Scientist: The target is a DUF5329 domain-containing protein from Acinetobacter: MKKIYFFFTLALICISASSFAKKMEDDEFHRYLKQNNELGQQYHNDLSVAIVTGDRQAIPNKICAIYKISLEQAKIAKENKHLKNSHQAETLATENINNLEAILTPHQKPITKYCQVTKRTNTD

The starting minibinder is: DEDDDALQYKQQIISLIEAAKALLKSKDISPEVKKEARKAIKEIEKFLANPDKDEDTLIKKAQKYFRMYFKIILKYYFD

Predicted starting complex, target first:
């Protein structure tokens, strides 16, 4: 059970979607990315379990969890451009955001409404 | 450490192939979703069979394979 990283990162629940404008030291940012990668791994495993067990209602919840941690990673990486790997972390998070928005929005409803999040962080 | 980071990206890719293989166990997936999952698995297995990838390559492949996986999951969900 070793550390597993997902580039999709955020302790969802550090909850703190609230890490707005957070400046970090390099070691702190590295640990943040590790923790978020572990959460992303957990959400992908949960998606796989939901599919295998036929729990289709859990799928959007886990997709939304991934979307939310990608939004925060992009913001935190953008606020910490001086740190190692911040550009890569921002790029990966932004690509995930764009892919999810492009795939979900045309099918049923905007992902921001479906996931109950504000999209302005993406645009700004 | 860079060696730690490369291992973590490789572990992410391994988790994605395991998730794609789990998709194939579902009895209610369409033939189209099944075909896409098999294609993704084959591509990821070929990549993983060649060890000693540098970190930049692992990052780019993790991005690609996450996009493939999400596309498959969403096609399954909206079918």
């Amino acid at each position: 059970m070793k550390k597993i990283y997902f580039f999709f990162t955020l302790a969802l629940i550090c909850i703190s979607a609230s890490s707005f404008a957070k400046k970090m030291e390099d070691d702190e940012f590295h640990r943040y990315l590790k923790q978020n990668n572990e959460l992303g791994q957990q959400y992908h495993n949960d998606l796989s379990v939901a599919i295998v067990t036929g729990d289709r209602q859990a799928i959007p919840n886990k997709i939304c969890a991934i979307y939310k941690i990608s939004l925060e990673q992009a913001k935190i990486a953008k606020e910490n451009k001086h740190l190692k790997n911040s550009h890569q972390a921002e790029t990966l998070a932004t690509e995930n955001i764009n892919n999810l928005e492009a795939i979900l929005t045309p099918h049923q409803k905007p992902i921001t409404k479906y996931c109950q999040v504000t999209k302005r962080t993406n645009t700004d | 450490d860079e060696d730690d980071d490369a291992l973590q990206y490789k572990q992410q890719i391994i988790s994605l192939i395991e998730a794609a293989k789990a998709l194939l166990k579902s009895k209610d997936i369409s033939p189209e979703v099944k075909k896409e999952a098999r294609k993704a698995i084959k591509e990821i297995e070929k990549f993983l069979a060649n060890p000693d990838k540098d970190e930049d390559t692992l990052i780019k492949k993790a991005q690609k394979y996450f996009r493939m996986y999400f596309k498959i999951i969403l096609k399954y969900y909206f079918d």

Colleague: Every structure and binding outcome here is computed, not measured.

Scientist: What does F70L do in the binder's third helix?

Colleague: Predicted affinity rises, and this becomes the parent sequence. The phenylalanine lay against target H44, I66 and L100, while leucine keeps I66. A smaller hydrophobic side chain may fit more comfortably here.

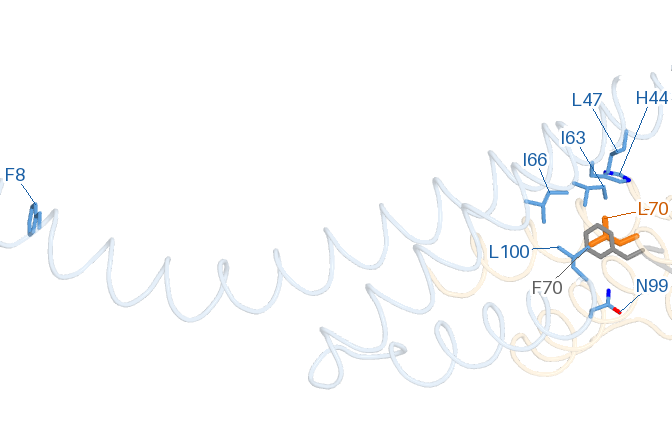
F70L, with the old side chain gray, the new one orange, and target residues including H44, I66 and L100 blue. Here and below, any dashes link polar atoms that lie close in one sampled model; the description keeps to bonds found in a majority of the models.

Scientist: And Q12V, in the first helix?

Colleague: It is strongly disfavored by the calculation. Glutamine hydrogen-bonds to target N37 and rests against Q41. Valine's side chain cannot make that bond, which may be why no reliable binding arrangement emerges.

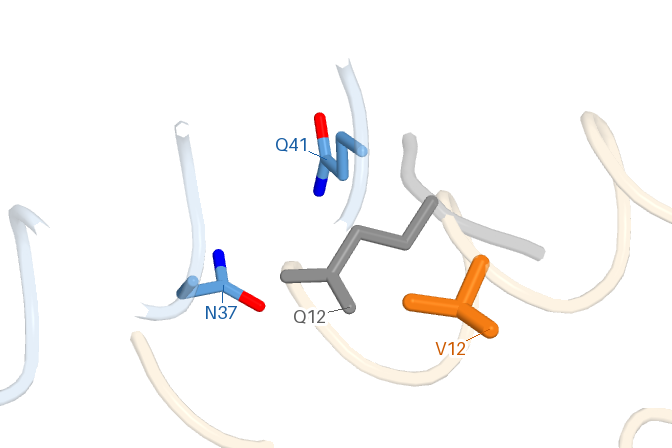
Q12V with target N37 and Q41.

Scientist: What about shortening binder Q63 with Q63N?

Colleague: Predicted affinity rises sharply, so the substitution is kept. Both amides touch target L92. Elsewhere, binder D56 gains a hydrogen bond to target Q88, and binder I73 reaches target I59. The shorter side chain may let the helix settle better.

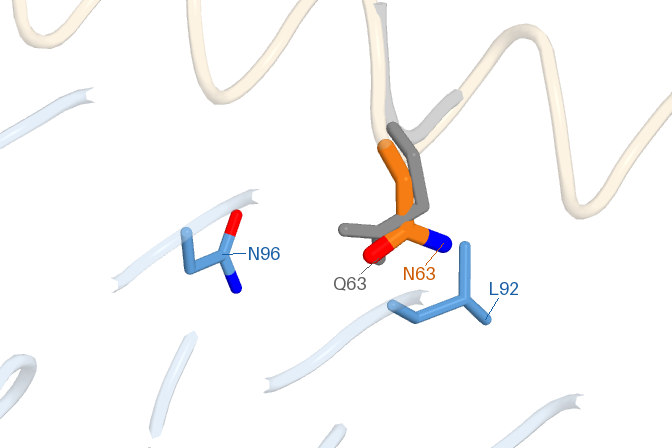
Q63N with target L92 and N96.

Scientist: How does Y77M fare?

Colleague: It is a better predicted binder and the new parent sequence. Tyrosine touched target I59, P60 and Y114, with a backbone hydrogen bond to R56. The binder shifts, and methionine lies against target I59 and I63, where a flexible, nonpolar chain plausibly fits well.

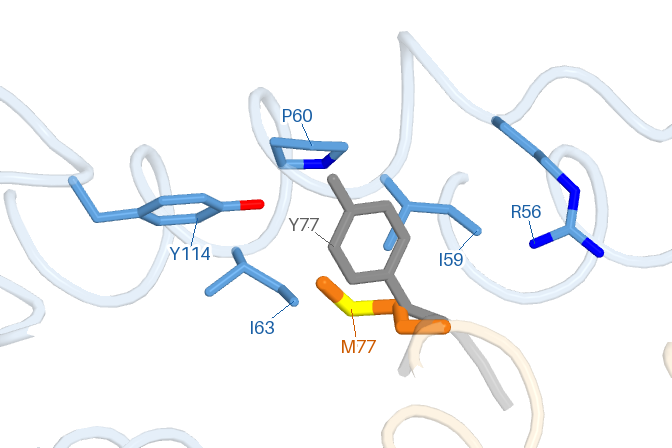
Y77M with target R56, I59, P60, I63 and Y114.

Scientist: Does R67N help?

Colleague: Predicted affinity falls steeply. Arginine leaned on target N99, and asparagine hydrogen-bonds to both N96 and N99. But the binder moves, and its Q8 loses target L33 and N37, perhaps outweighing the local gain.

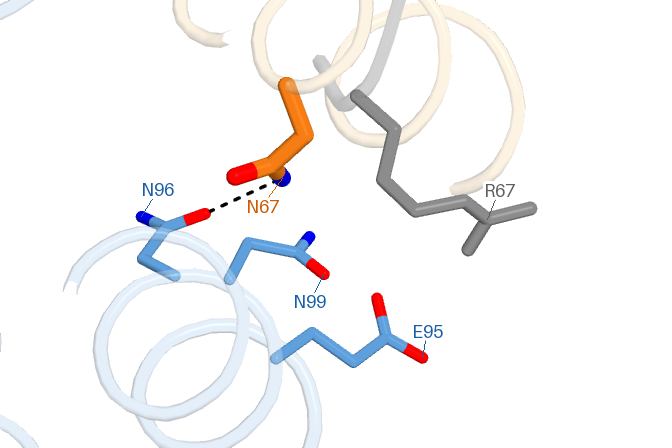
R67N with target E95, N96 and N99.

Scientist: What happens with L74M?

Colleague: The candidate is a much poorer predicted binder. Methionine keeps leucine's contact with target I103 and adds L104, but binder Y69 loses hydrogen bonds to the backbone of target H44 and S48. The longer chain may disturb how the helix sits.

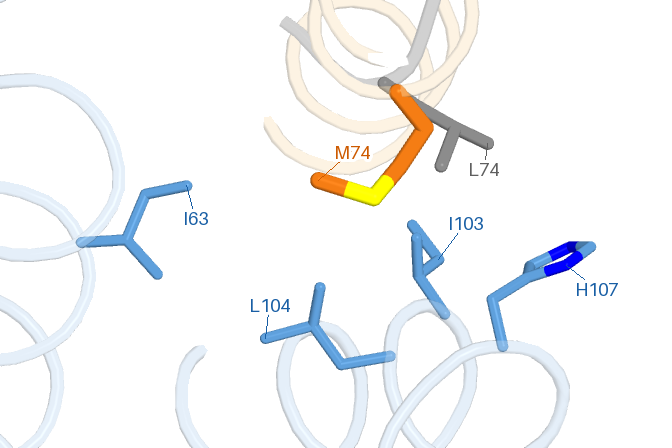
L74M with target I63, I103, L104 and H107.

Scientist: Suppose Q8R, A19S and R67N come together?

Colleague: The calculation favors them, and all three enter the parent sequence. In a shifted pose, binder R8 keeps glutamine's hydrogen bond to target N37 and trades L33 and L92 for K34, despite the shared positive charge. Binder S19 offers a hydroxyl that alanine lacked, bonding to target H44 and S48, while binder N67 bonds to target N96 and N99. R67N was disfavored alone, so context matters, and no single substitution earns the credit.

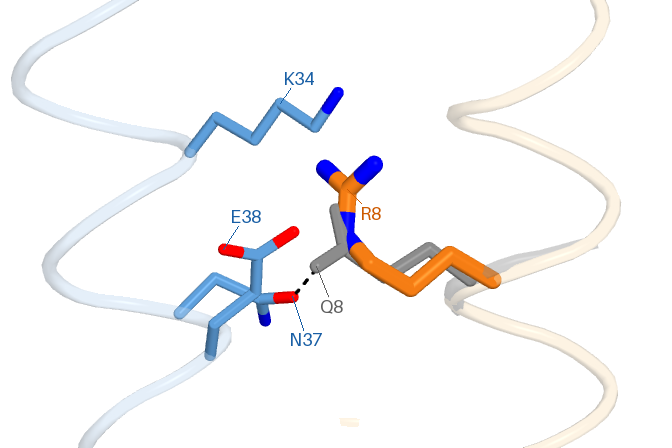
Q8R with target K34, N37 and E38, the old binder laid onto the new pose.

Scientist: And Y9L, L23I and F66Y as a group?

Colleague: Predicted affinity drops a long way. Binder L9 only grazes target N37, where tyrosine rested, and binder I23 keeps leucine's contact with target I51. Binder Y66 retains target H44 but loses I66. This candidate cannot separate their effects.

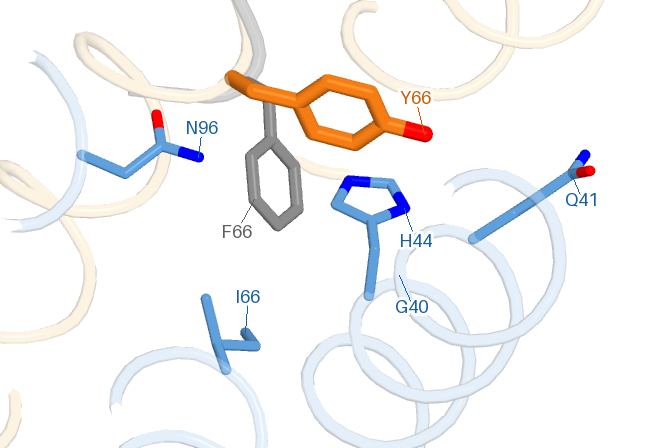
F66Y with target G40, Q41, H44, I66 and N96.

Scientist: Then F66Y by itself?

Colleague: That too is heavily disfavored by the calculation. Both rings touch target H44 and I66, but binder I59 and N63 lose contacts with target L92. The added hydroxyl may be hard to accommodate in this partly hydrophobic spot.

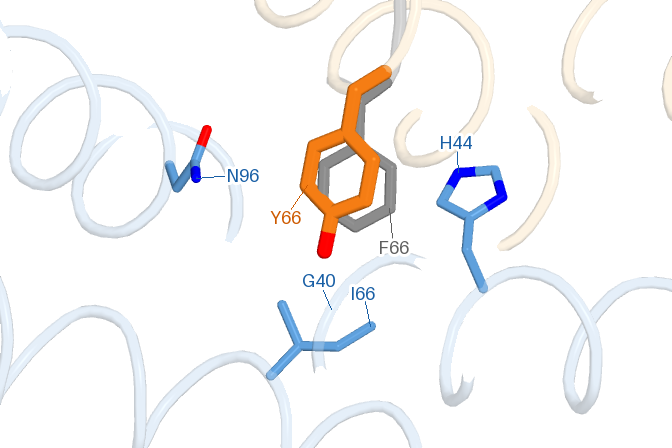
F66Y with target G40, H44, I66 and N96.

Scientist: What does Y69L do?

Colleague: It gives a far poorer predicted binder. Tyrosine lies against target H44 and hydrogen-bonds to S48. Leucine has neither ring nor hydroxyl, and the complex can no longer be placed with confidence, suggesting that tyrosine anchors it.

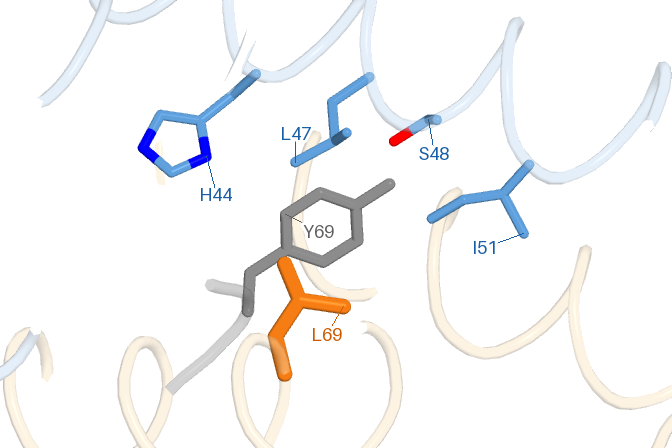
Y69L with target H44, L47, S48 and I51.

Scientist: How about R8Q, Q12L and L74M?

Colleague: Predicted affinity falls sharply. Binder positions 8 and 12 both lose hydrogen bonds to target N37 and are left skimming the surface. Methionine again adds target L104. The blame is unclear, though L74M alone and another nonpolar residue at 12 were already disfavored.

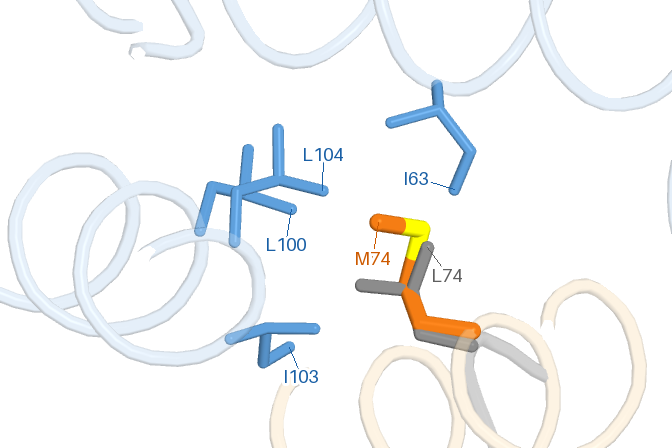
L74M with target I63, L100, I103 and L104.

Scientist: Does E2Q matter?

Colleague: Predicted affinity is about the same, so the parent sequence stays. Glutamate's salt bridge to target K84 disappears, and glutamine finds no lasting partner. That charge pair near the binder's tip probably contributes little.

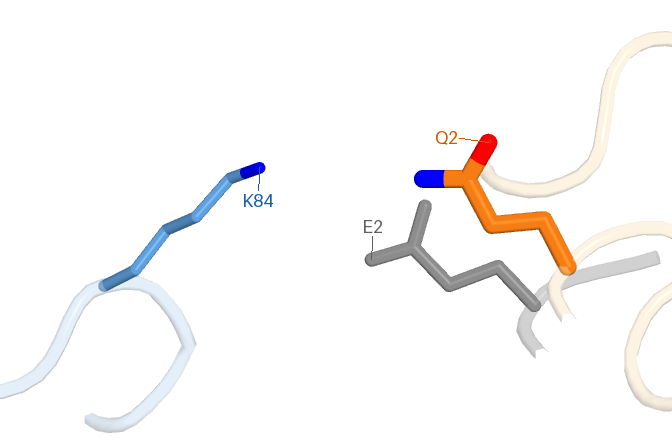
E2Q with target K84.

Scientist: And trimming the binder's I59 with I59A?

Colleague: The calculation has no real preference, and isoleucine stays. It rested on target L92, whereas alanine only brushes Q88 and L92, so this contact appears dispensable.

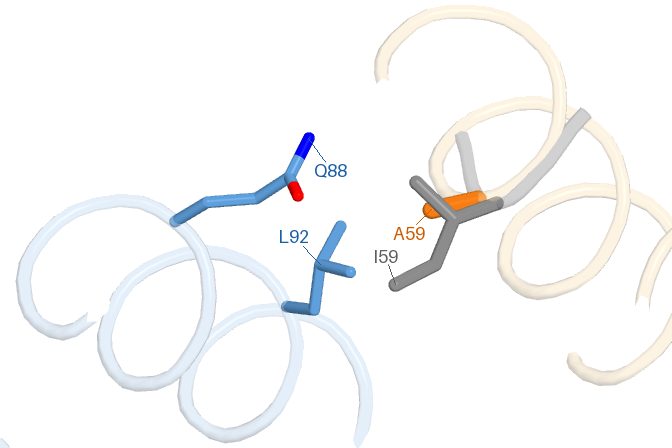
I59A with target Q88 and L92.

Scientist: What about D56S?

Colleague: Predicted affinity is essentially unchanged, and aspartate remains. Serine gives up its hydrogen bond to target Q88. That bond appeared alongside Q63N, but now seems unlikely to explain that gain.

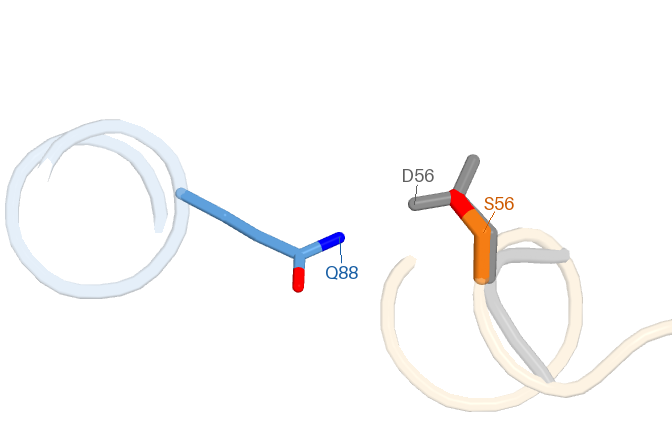
D56S with target Q88.

Scientist: What if K71E reverses a charge?

Colleague: The result is a much poorer predicted binder. Both side chains touch target I103, so the local contact doesn't explain it. Binder N63 loses its hydrogen bond to the backbone of target L92, and binder N67 lies less closely against target N96, hinting at a wider disturbance.

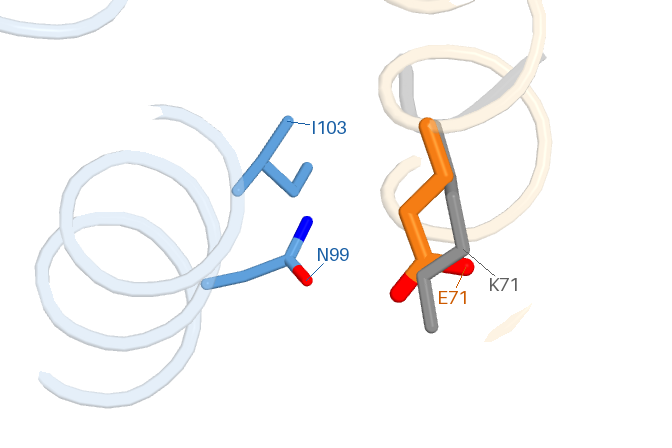
K71E with target N99 and I103.

Scientist: How do L16F, K60H and F78I fare together?

Colleague: Predicted affinity falls. Binder position 16 still touches target H44, and position 60 still hardly reaches target Q88 and L92. Isoleucine at 78 keeps target H107 but loses the ring's contact with L104, a possible cause that is not isolated here.

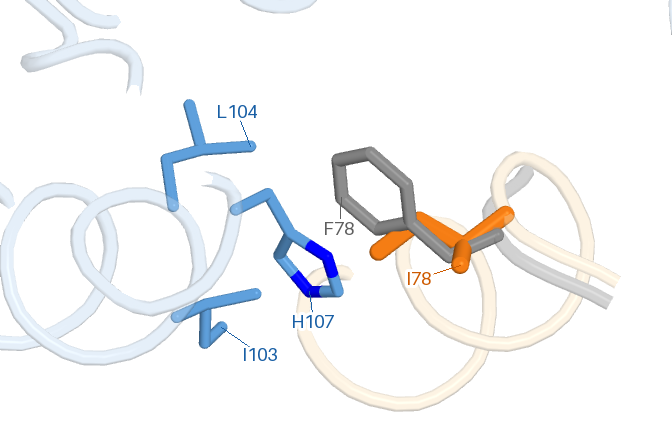
F78I with target I103, L104 and H107.

Scientist: And Y76A?

Colleague: The calculation disfavors it. Tyrosine covers target I51, R56 and I59, while alanine just skims R56. Leaving that largely hydrophobic patch uncovered is the likely cost.

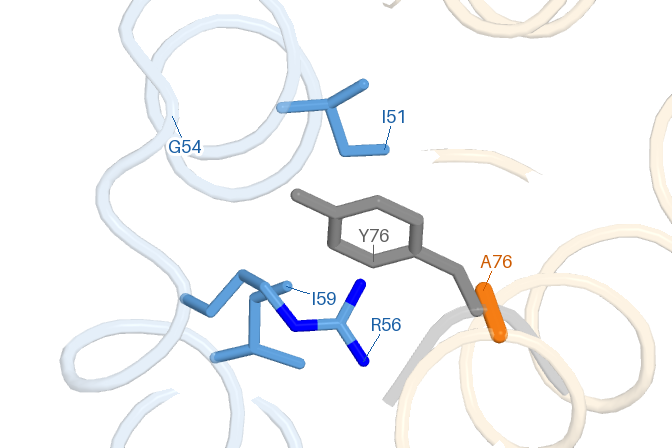
Y76A with target I51, G54, R56 and I59.

Scientist: What does L74K do?

Colleague: Predicted affinity plunges. Lysine keeps target I103 but loses leucine's contact with I63, and brings a charge among nonpolar residues. With methionine also disfavored, leucine's compact, branched shape seems to matter as well as its hydrophobicity.

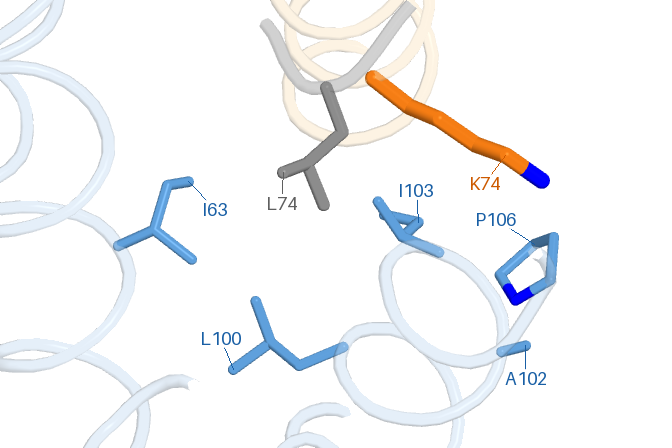
L74K with target I63, L100, A102, I103 and P106.

Scientist: And L16M, N67M and M77I?

Colleague: This candidate is a far poorer predicted binder. Binder position 16 loses target H44, and position 77 keeps target I59 but loses P60. Methionine at 67 exchanges hydrogen bonds to target N96 and N99 for nonpolar contact with N99, L100 and I103. Any of these could contribute.

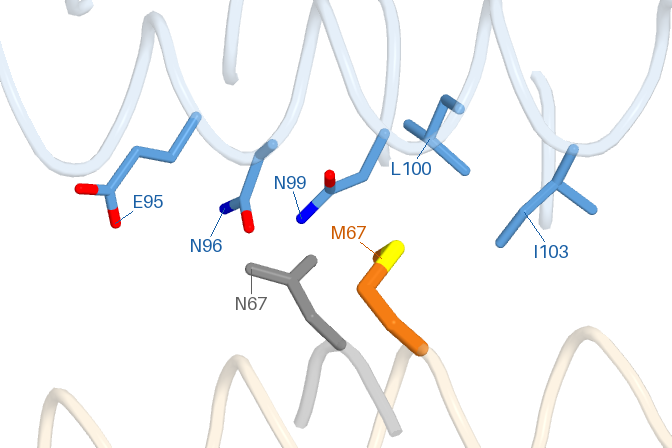
N67M with target E95, N96, N99, L100 and I103.

Scientist: Which sequence comes out on top?

Colleague: The one carrying Q8R, A19S, Q63N, R67N, F70L and Y77M, a far better predicted binder than the start, with a confidently modelled interface: DEDDDALRYKQQIISLIESAKALLKSKDISPEVKKEARKAIKEIEKFLANPDKDEDTLIKKANKYFNMYLKIILKYMFD

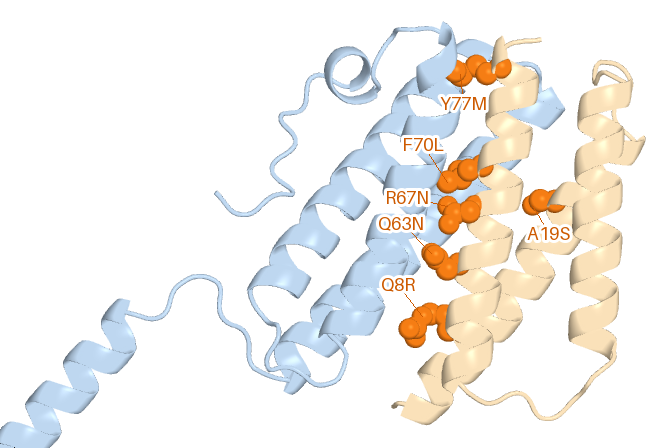
The final complex, with the target pale blue, the binder pale orange and side chains that differ from the start as orange spheres.

Scientist: So what does this target want from a binder?

Colleague: The predictions favor a closely fitted third helix. Binder F66, L70, L74 and M77 supply hydrophobic side chains for the surface formed by target I59, I63, I66, L100 and I103. Binder Y69 sets a ring and hydroxyl against target H44 and S48, and binder Y76 needs bulk to cover target I51 and I59.

Around that core, they favor hydrogen-bonding groups: binder Q12 toward target N37, and a short amide at binder 63 beside target L92, E95 and N96. Binder R8, S19 and N67 are supported only as a set, while positions 2, 56 and 59 tolerate lost contacts.

They disfavor a nonpolar residue at binder position 12, a hydroxyl on the ring at 66, leucine at 69, glutamate at 71, methionine or lysine at 74, and alanine at 76. Extra contacts at one position are no guarantee of higher predicted affinity when others are lost elsewhere.